Side-chain edits to a minibinder against a beta-mannosidase Ig-fold domain

A surface of strands and loops that mixes exposed hydrophobic side chains with hydroxyl groups and positive charges poses a problem of placement, since a binder must cover the nonpolar patches without stranding polar groups away from water. The site studied here was such a surface, on a beta-mannosidase Ig-fold domain-containing protein from an Acidobacteriota bacterium. All structures and changes in binding came from calculation, and none from experiment.

Target sequence: MMFSRPEIKTEITAGEKGFKITLATDKVAKAVFLSGLSEEGRFVDNYFNLVPGKKTEIEFRANSKMSADEFRKKLKVRSLVDAFL

Starting binder, a helical protein of 94 residues: SEEPFKAIESMSEEEIEAIGREVASSEGASSEDAEYVAMVLEAAKEGKKGLRKIPKELRREALEVLERLARNPNLSERVKKVLELAIEILRAFQ

Here is the predicted structure of the unmutated complex.
């Protein structure tokens, strides 16, 4: 039971021009990146490591208004950590 | 040049996902390899600005992975052509 993959939690809040995504992890997650929304807008920042105890906040700027439910359904969080499992 | 970027810029999220699935399921490749491919393709859709967001060391790692994948005989010609475009972009950007 010593081997397990990180769990990455996301919190999404609506902003004036899109969304803010707050990410946290229970274990180190290498090379995390957000995707799935290239037609809807752009991530202002991306491609980072997550370490426990430190939250990372990423802004997404939407091309047009979209609901949080639509955003959440399309948002993909990818990490090289999955390849270790 | 901009021609490799234009080819990748037109790729849909579904096509990038399909390429990743082929890479992850092919003998001699792994799901980690597929994540490197997806990372580069997603970033390249935003042109040089997107690639600049990837840390330099991670771009170097990705280039090594993509070069190895381009020599993998178990990948389709379509995927290898996309890999060659991505490799061209990464080499020129370094």
């Amino acid at each position: 039971m010593m081997f397990s993959r990180p769990e990455i939690k996301t919190e999404i809040t609506a902003g004036e021009k899109g969304f803010k995504i707050t990410l946290a992890t229970d274990k180190v997650a290498k090379a995390v990146f957000l995707s799935g929304l290239s037609e809807e807008g752009r991530f202002v920042d991306n491609y980072f490591n997550l370490v426990p105890g430190k939250k990372t906040e990423i802004e997404f700027r939407a091309n047009s208004k979209m609901s949080a439910d639509e955003f959440r359904k399309k948002l993909k969080v990818r990490s090289l950590v999955d390849a270790f499992l | 040049s901009e021609e490799p970027f234009k080819a990748i810029e037109s790729m849909s999220e579904e096509e990038i996902e399909a390429i990743g699935r082929e890479v992850a399921s092919s003998e001699g490749a792994s799901s980690e390899d597929a994540e490197y491919v997806a990372m580069v393709l997603e970033a390249a859709k935003e042109g040089k600005k997107g690639l600049r967001k990837i840390p330099k060391e991670l771009r170097r790692e990705a280039l090594e992975v993509l070069e190895r994948l381009a020599r993998n005989p178990n990948l389709s010609e379509r995927v290898k052509k996309v890999l060659e475009l991505a490799i061209e972009i990464l080499r020129a950007f370094q």

In the starting model, binder helix 3 lay against target F33, S35, Y47, R78 and L80. Helix 2 made polar contacts with target S38 and K76, while helix 4 and the following loop also met target Y47. A script chose the edits, all in the binder, and each design was compared with the best one so far, called the parent.

The first design combined E to D at position 42 with K to I at position 45, and predicted affinity decreased. In helix 3 of the parent, E42 rested on target S35 and K45 grazed target S38. The variant could not be placed confidently on the target. A shorter acid and a nonpolar group beside a serine might each have fitted poorly, but their effects were not separated.

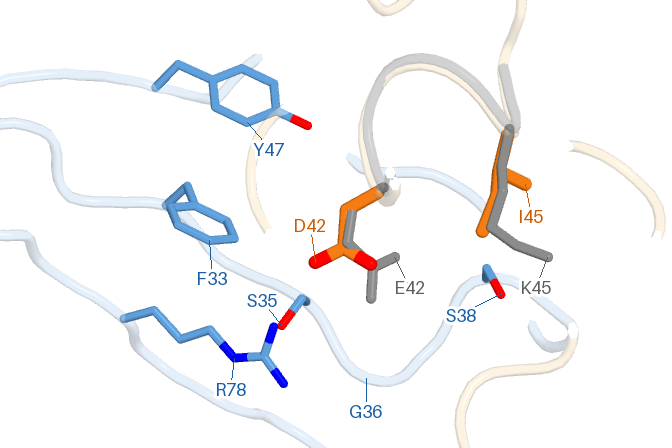
E to D at position 42 and K to I at position 45, overlaid on the parent's pose near target S35 and S38, with old side chains gray, new ones orange and target residues blue. The close-ups each come from a single predicted structure, whose polar contacts are dashed; the text follows the consensus of the predictions, so the two can differ.

Editing E to N at position 17, E to D at position 32 and Y to D at position 36 gave a design that scored below the parent. Binder E17 had formed a salt bridge with target K76, and Y36 had packed against target L80, which E32 only brushed. No reliable pose emerged. Removing a charge pair and replacing a ring with a carboxylate beside leucine were both plausible costs.

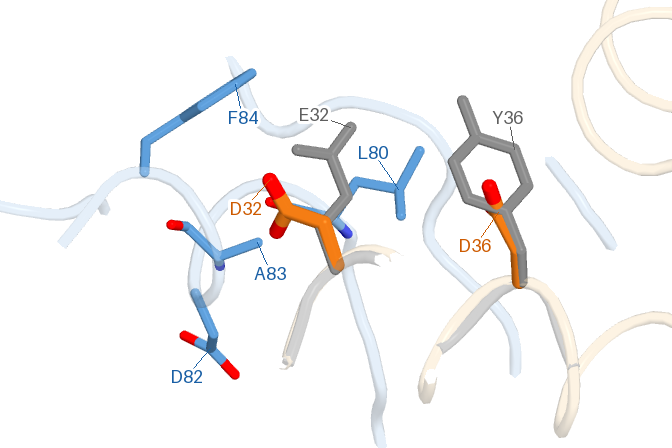
E to D at position 32 and Y to D at position 36, overlaid on the parent's pose near target L80, A83 and F84.

K to S at position 45 together with I to Y at position 54 was disfavored by the calculation. Binder K45 had made little contact, but I54, in the loop after helix 4, lay against target Y47. The binding mode became uncertain. Tyrosine may have been too bulky there, although the edit at position 45 could also have contributed.

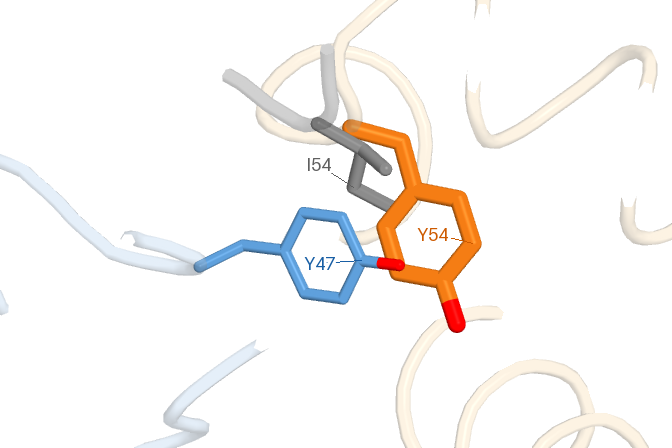
I to Y at position 54, with target Y47.

A single edit, M to W at position 39, was expected to reduce affinity. Binder M39 in helix 3 touched the rings of both target F33 and Y47, whereas the tryptophan design had no dependable pose. A flexible methionine can mold itself to neighboring rings in a way that a large, rigid indole probably could not. The starting binder remained the parent.

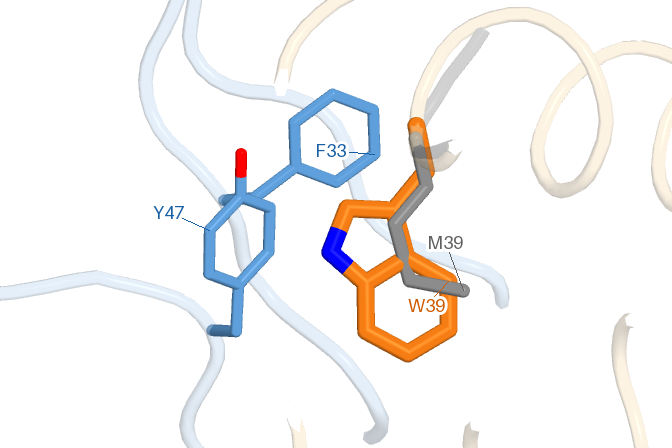
M to W at position 39, overlaid on the parent's pose with target F33 and Y47.

With E to D at position 17, predicted affinity increased. The glutamate in helix 2 had paired with target K76, and the aspartate paired with target R78. The edit kept the charge while removing one methylene, which suggested that the shorter side chain placed its carboxylate well for the arginine. This design became the parent.

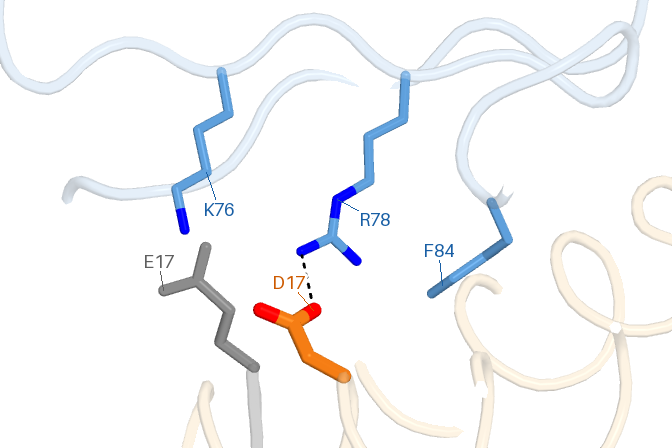
E to D at position 17, with target K76, R78 and F84.

The design carrying E to D at position 13 scored above the parent. Binder E13 had touched the target in the starting model but held no steady contact once D17 was present. D13 packed against target G36 and hydrogen-bonded to target S38. Elsewhere, binder K45 gained a hydrogen bond to the same serine, and E42 reached target Y47. The less flexible aspartate may have secured helix 2 against this loop, and it was carried forward.

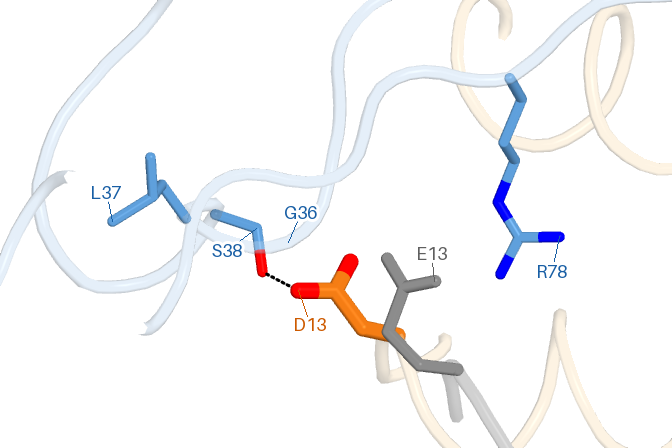
E to D at position 13, with target G36, L37, S38 and R78.

Predicted affinity fell sharply with G to K at position 20 and E to D at position 35. Binder G20 lay just within reach of target F84, while E35 was surrounded by target F33, R78, S79, L80 and A83. The calculation found no convincing complex. Aspartate offered less hydrocarbon to this partly nonpolar patch, and lysine added bulk where there had been no side chain, so either could have been responsible.

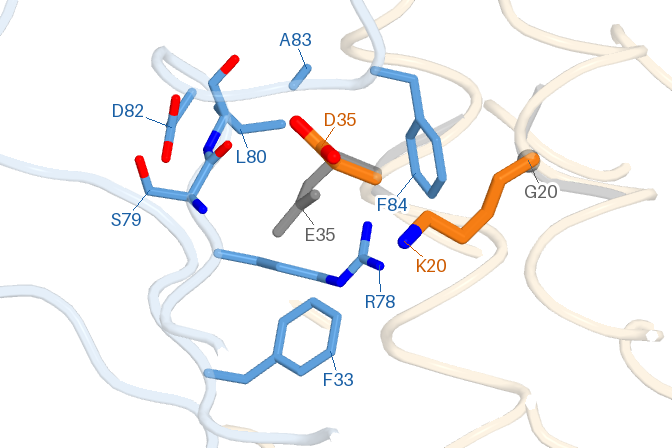
E to D at position 35 and G to K at position 20, overlaid on the parent's pose near target F33, R78, L80 and F84.

A to Y at position 24 and S to Y at position 31 were together disfavored by the calculation. Binder S31 had packed against target F84, which A24 scarcely reached. Y24 found no steady partner, and Y31 instead packed against and hydrogen-bonded to target R5. Binder E42 gained contact with target S35, but binder E32, A34 and E35 lost their contacts with target L80, F84 and F33, respectively. The new interactions apparently did not repay the lost hydrophobic packing.

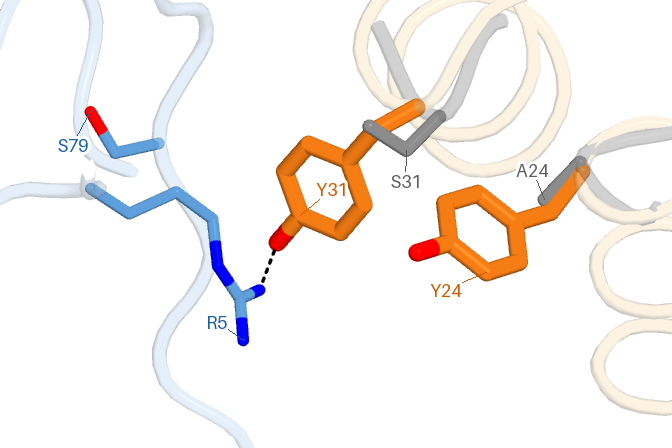
S to Y at position 31 and A to Y at position 24, with the parent overlaid on the new pose near target R5 and S79.

A to K at position 43 was expected to reduce affinity greatly. Binder A43, in helix 3, packed against target Y47 and shared a backbone hydrogen bond with it. With lysine, the binder could no longer be positioned with confidence. As this was the only edit, it suggested that the close approach to the tyrosine left little room for more than a methyl group.

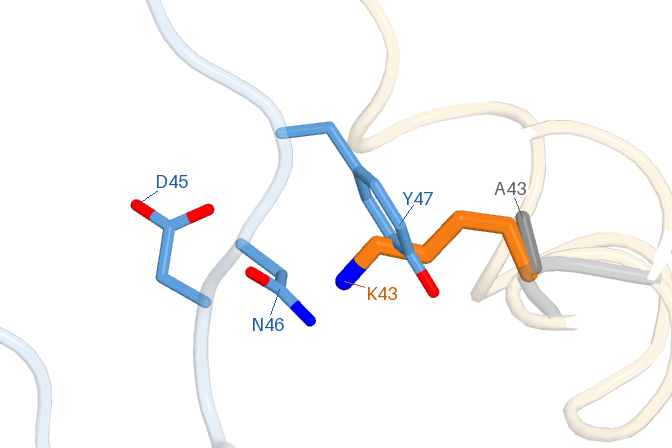
A to K at position 43, overlaid on the parent's pose with target D45, N46 and Y47.

A design with D to E at position 17, E to K at position 35 and A to L at position 43 scored far below the parent, and its pose was unresolved. Binder D17 had bridged both target K76 and R78 in this parent. The edits undid that favored shortening, put a positive charge beside target R78 and enlarged the residue against target Y47. Their individual costs remained unknown.

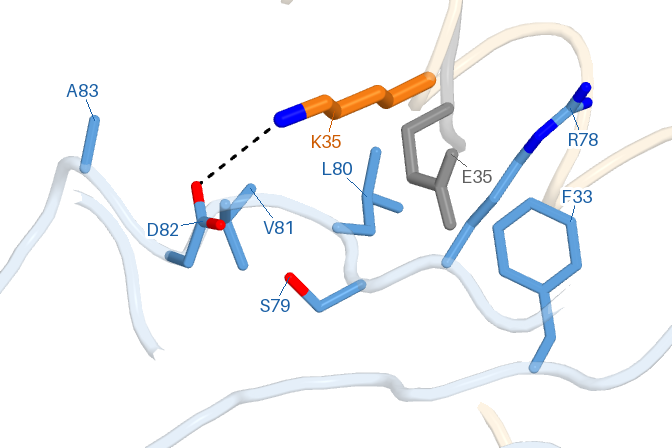
E to K at position 35, with target F33, R78, S79 and L80.

R to K at position 21 with A to I at position 43 caused a large decrease in predicted affinity. Binder R21 had only skimmed target F84, and lysine preserved its charge. Crowding of target Y47 by the branched isoleucine was therefore the likelier reason that no clear pose was found, though that edit was not tested alone.

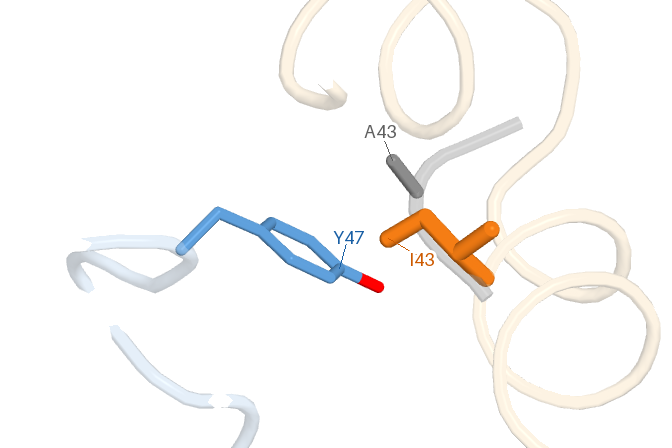
A to I at position 43, with target Y47.

The calculation strongly disfavored D to T at position 17 combined with S to D at position 31. Threonine could not reproduce the salt bridges to target K76 and R78, and aspartate put a charge where serine had touched target F84. The model did not settle on a binding mode. Loss of the salt bridges was a reasonable, if unproven, explanation.

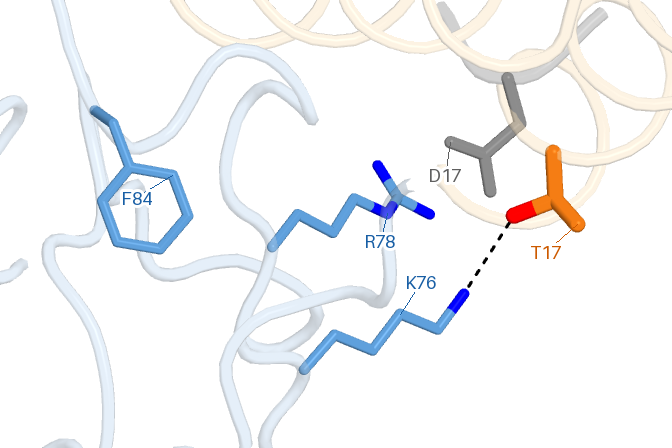
D to T at position 17, with target K76, R78 and F84.

Editing D to T at position 13 and K to V at position 53 was expected to reduce affinity substantially. Binder D13 had hydrogen-bonded to target S38, while K53 in helix 4 lay along target Y47 and hydrogen-bonded to the backbone of target F43. The variant had no trustworthy pose. Valine lacks both the reach and the amino group of lysine, and threonine lacks the carboxylate, so both polar attachments may have suffered.

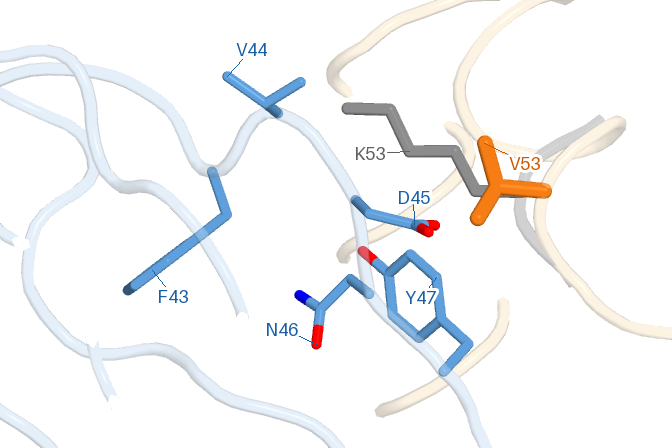
K to V at position 53, overlaid on the parent's pose with target F43, V44 and Y47.

A to T at position 43 paired with P to V at position 55 scored well below the parent. Both original residues had packed against target Y47, and the new complex was poorly defined. Even threonine may have been too large at position 43, but removing the proline could also have altered the binder loop.

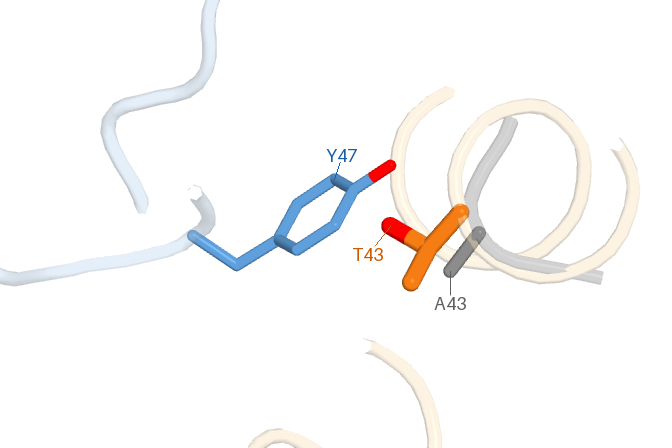
A to T at position 43, overlaid on the parent's pose with target Y47.

Predicted affinity dropped steeply after D to E at position 17, K to S at position 49 and L to K at position 58. Serine removed a like-charge approach between binder K49 and target R42. However, L58 in helix 5 had packed against target K30 and A31, so lysine there brought positive charges together, and the favored D17 was lost as well. No firm pose remained to distinguish these effects. The parent still differed from the start only by D13 and D17.

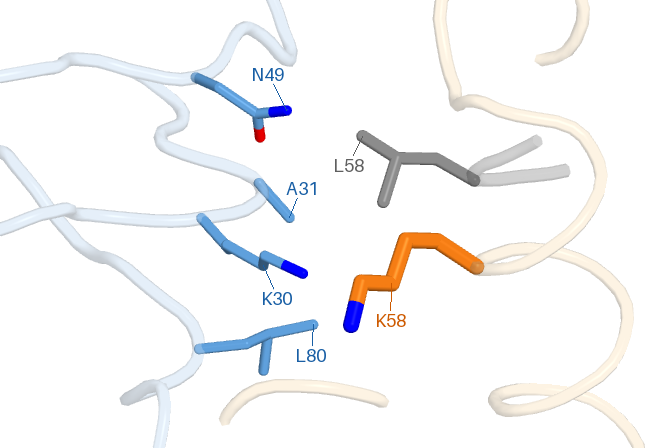
L to K at position 58, with target K30, A31, N49 and L80.

E to V at position 32, E to F at position 35 and A to T at position 38 were together expected to enhance affinity. Binder V32 met target A83 and F84, where the glutamate had touched target L80. F35 kept the neighbors of E35 and added target A31, while position 38 exchanged target F84 for R78. Binder S31 gained a hydrogen bond to the backbone of target A83, although A43 lost its backbone bond to target Y47, among other shifts. Replacing two acids with hydrophobic residues plausibly suited this largely nonpolar patch. No edit could be credited alone, and all three were retained.

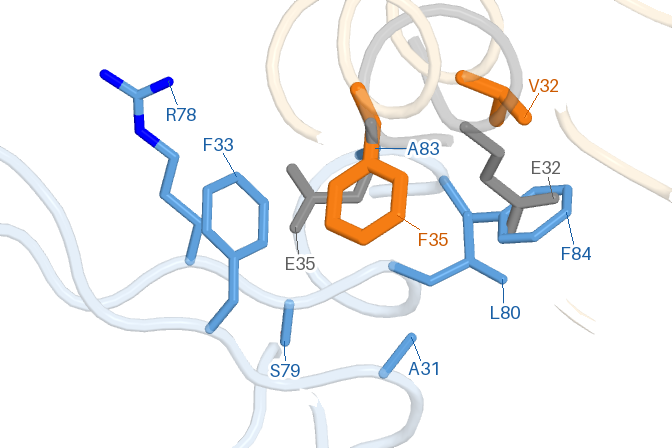
E to F at position 35 and E to V at position 32, with target A31, F33, R78, L80, A83 and F84.

The calculation favored E to H at position 42 together with I to V at position 54. Binder H42 packed against target F33 and S35, as the glutamate had, and V54 stayed on target Y47. The backbone hydrogen bond of binder A43 returned, while T38 lost contact with target R78 and K45 lost its hydrogen bond to target S38. An imidazole could suit an aromatic and a hydroxyl neighbor, and valine might allow a closer approach, but the contacts did not establish either. This design became the parent.

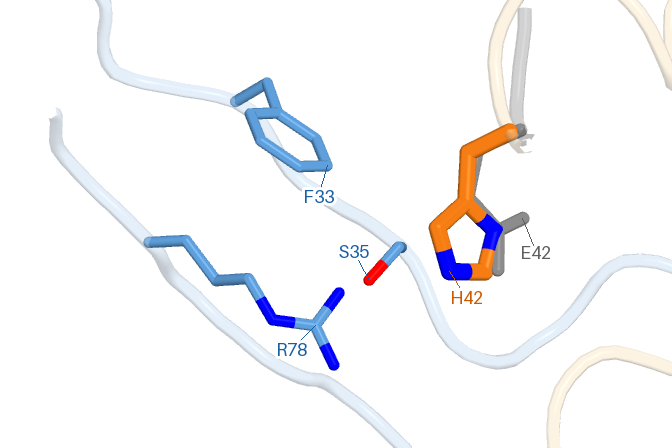
E to H at position 42, with target F33, S35 and R78.

S to E at position 31 with K to R at position 81 increased predicted affinity. Binder S31 had packed against target A83 and hydrogen-bonded to its backbone, whereas E31 had no lasting contact. Position 81, in helix 6, lacked a steady target partner before and after. The contacts thus did not explain the gain. Both edits were kept.

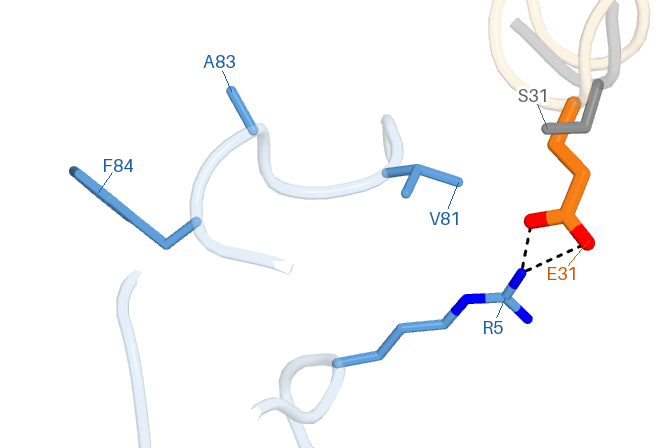
S to E at position 31, with target R5, V81, A83 and F84.

That design was the best overall, scoring far above the starting binder with a confidently predicted interface. It carried D13, D17, E31, V32, F35, T38, H42, V54 and R81.

Final binder sequence: SEEPFKAIESMSDEEIDAIGREVASSEGASEVDAFYVTMVLHAAKEGKKGLRKVPKELRREALEVLERLARNPNLSERVKRVLELAIEILRAFQ

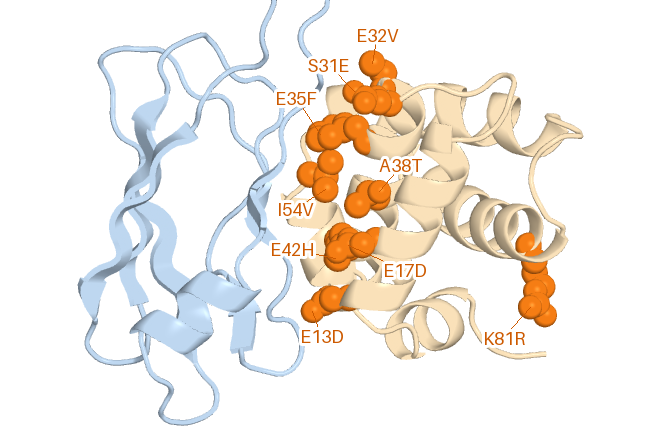
The whole final complex, with the target pale blue, the binder pale orange and side chains that differ from the start shown as orange spheres.

The predictions favored a mostly hydrophobic helix 3 flanked by precisely placed polar groups. Short acids suited binder positions 13 and 17, facing the target G36 to S38 loop and target R78, and each was supported by a single edit. The favored core had F35 against target A31, F33, R78, S79 and L80, Y36 on target L80, T38 on target R78, flexible M39 between target F33 and Y47, and H42 on target F33 and S35. Target Y47 was best matched by a small A43, a compact V54 and a long K53 that also reached the backbone of target F43, with binder L58 covering target A31 nearby. The clearest things to avoid were tryptophan at position 39 and enlargement at position 43, where every substitution appeared in a strongly disfavored design. On the weaker evidence of combined edits, the calculation also disfavored removing either aspartate, placing aspartate or lysine at position 35, introducing charge at position 36 or 58, shortening K53 and putting tyrosine at position 54.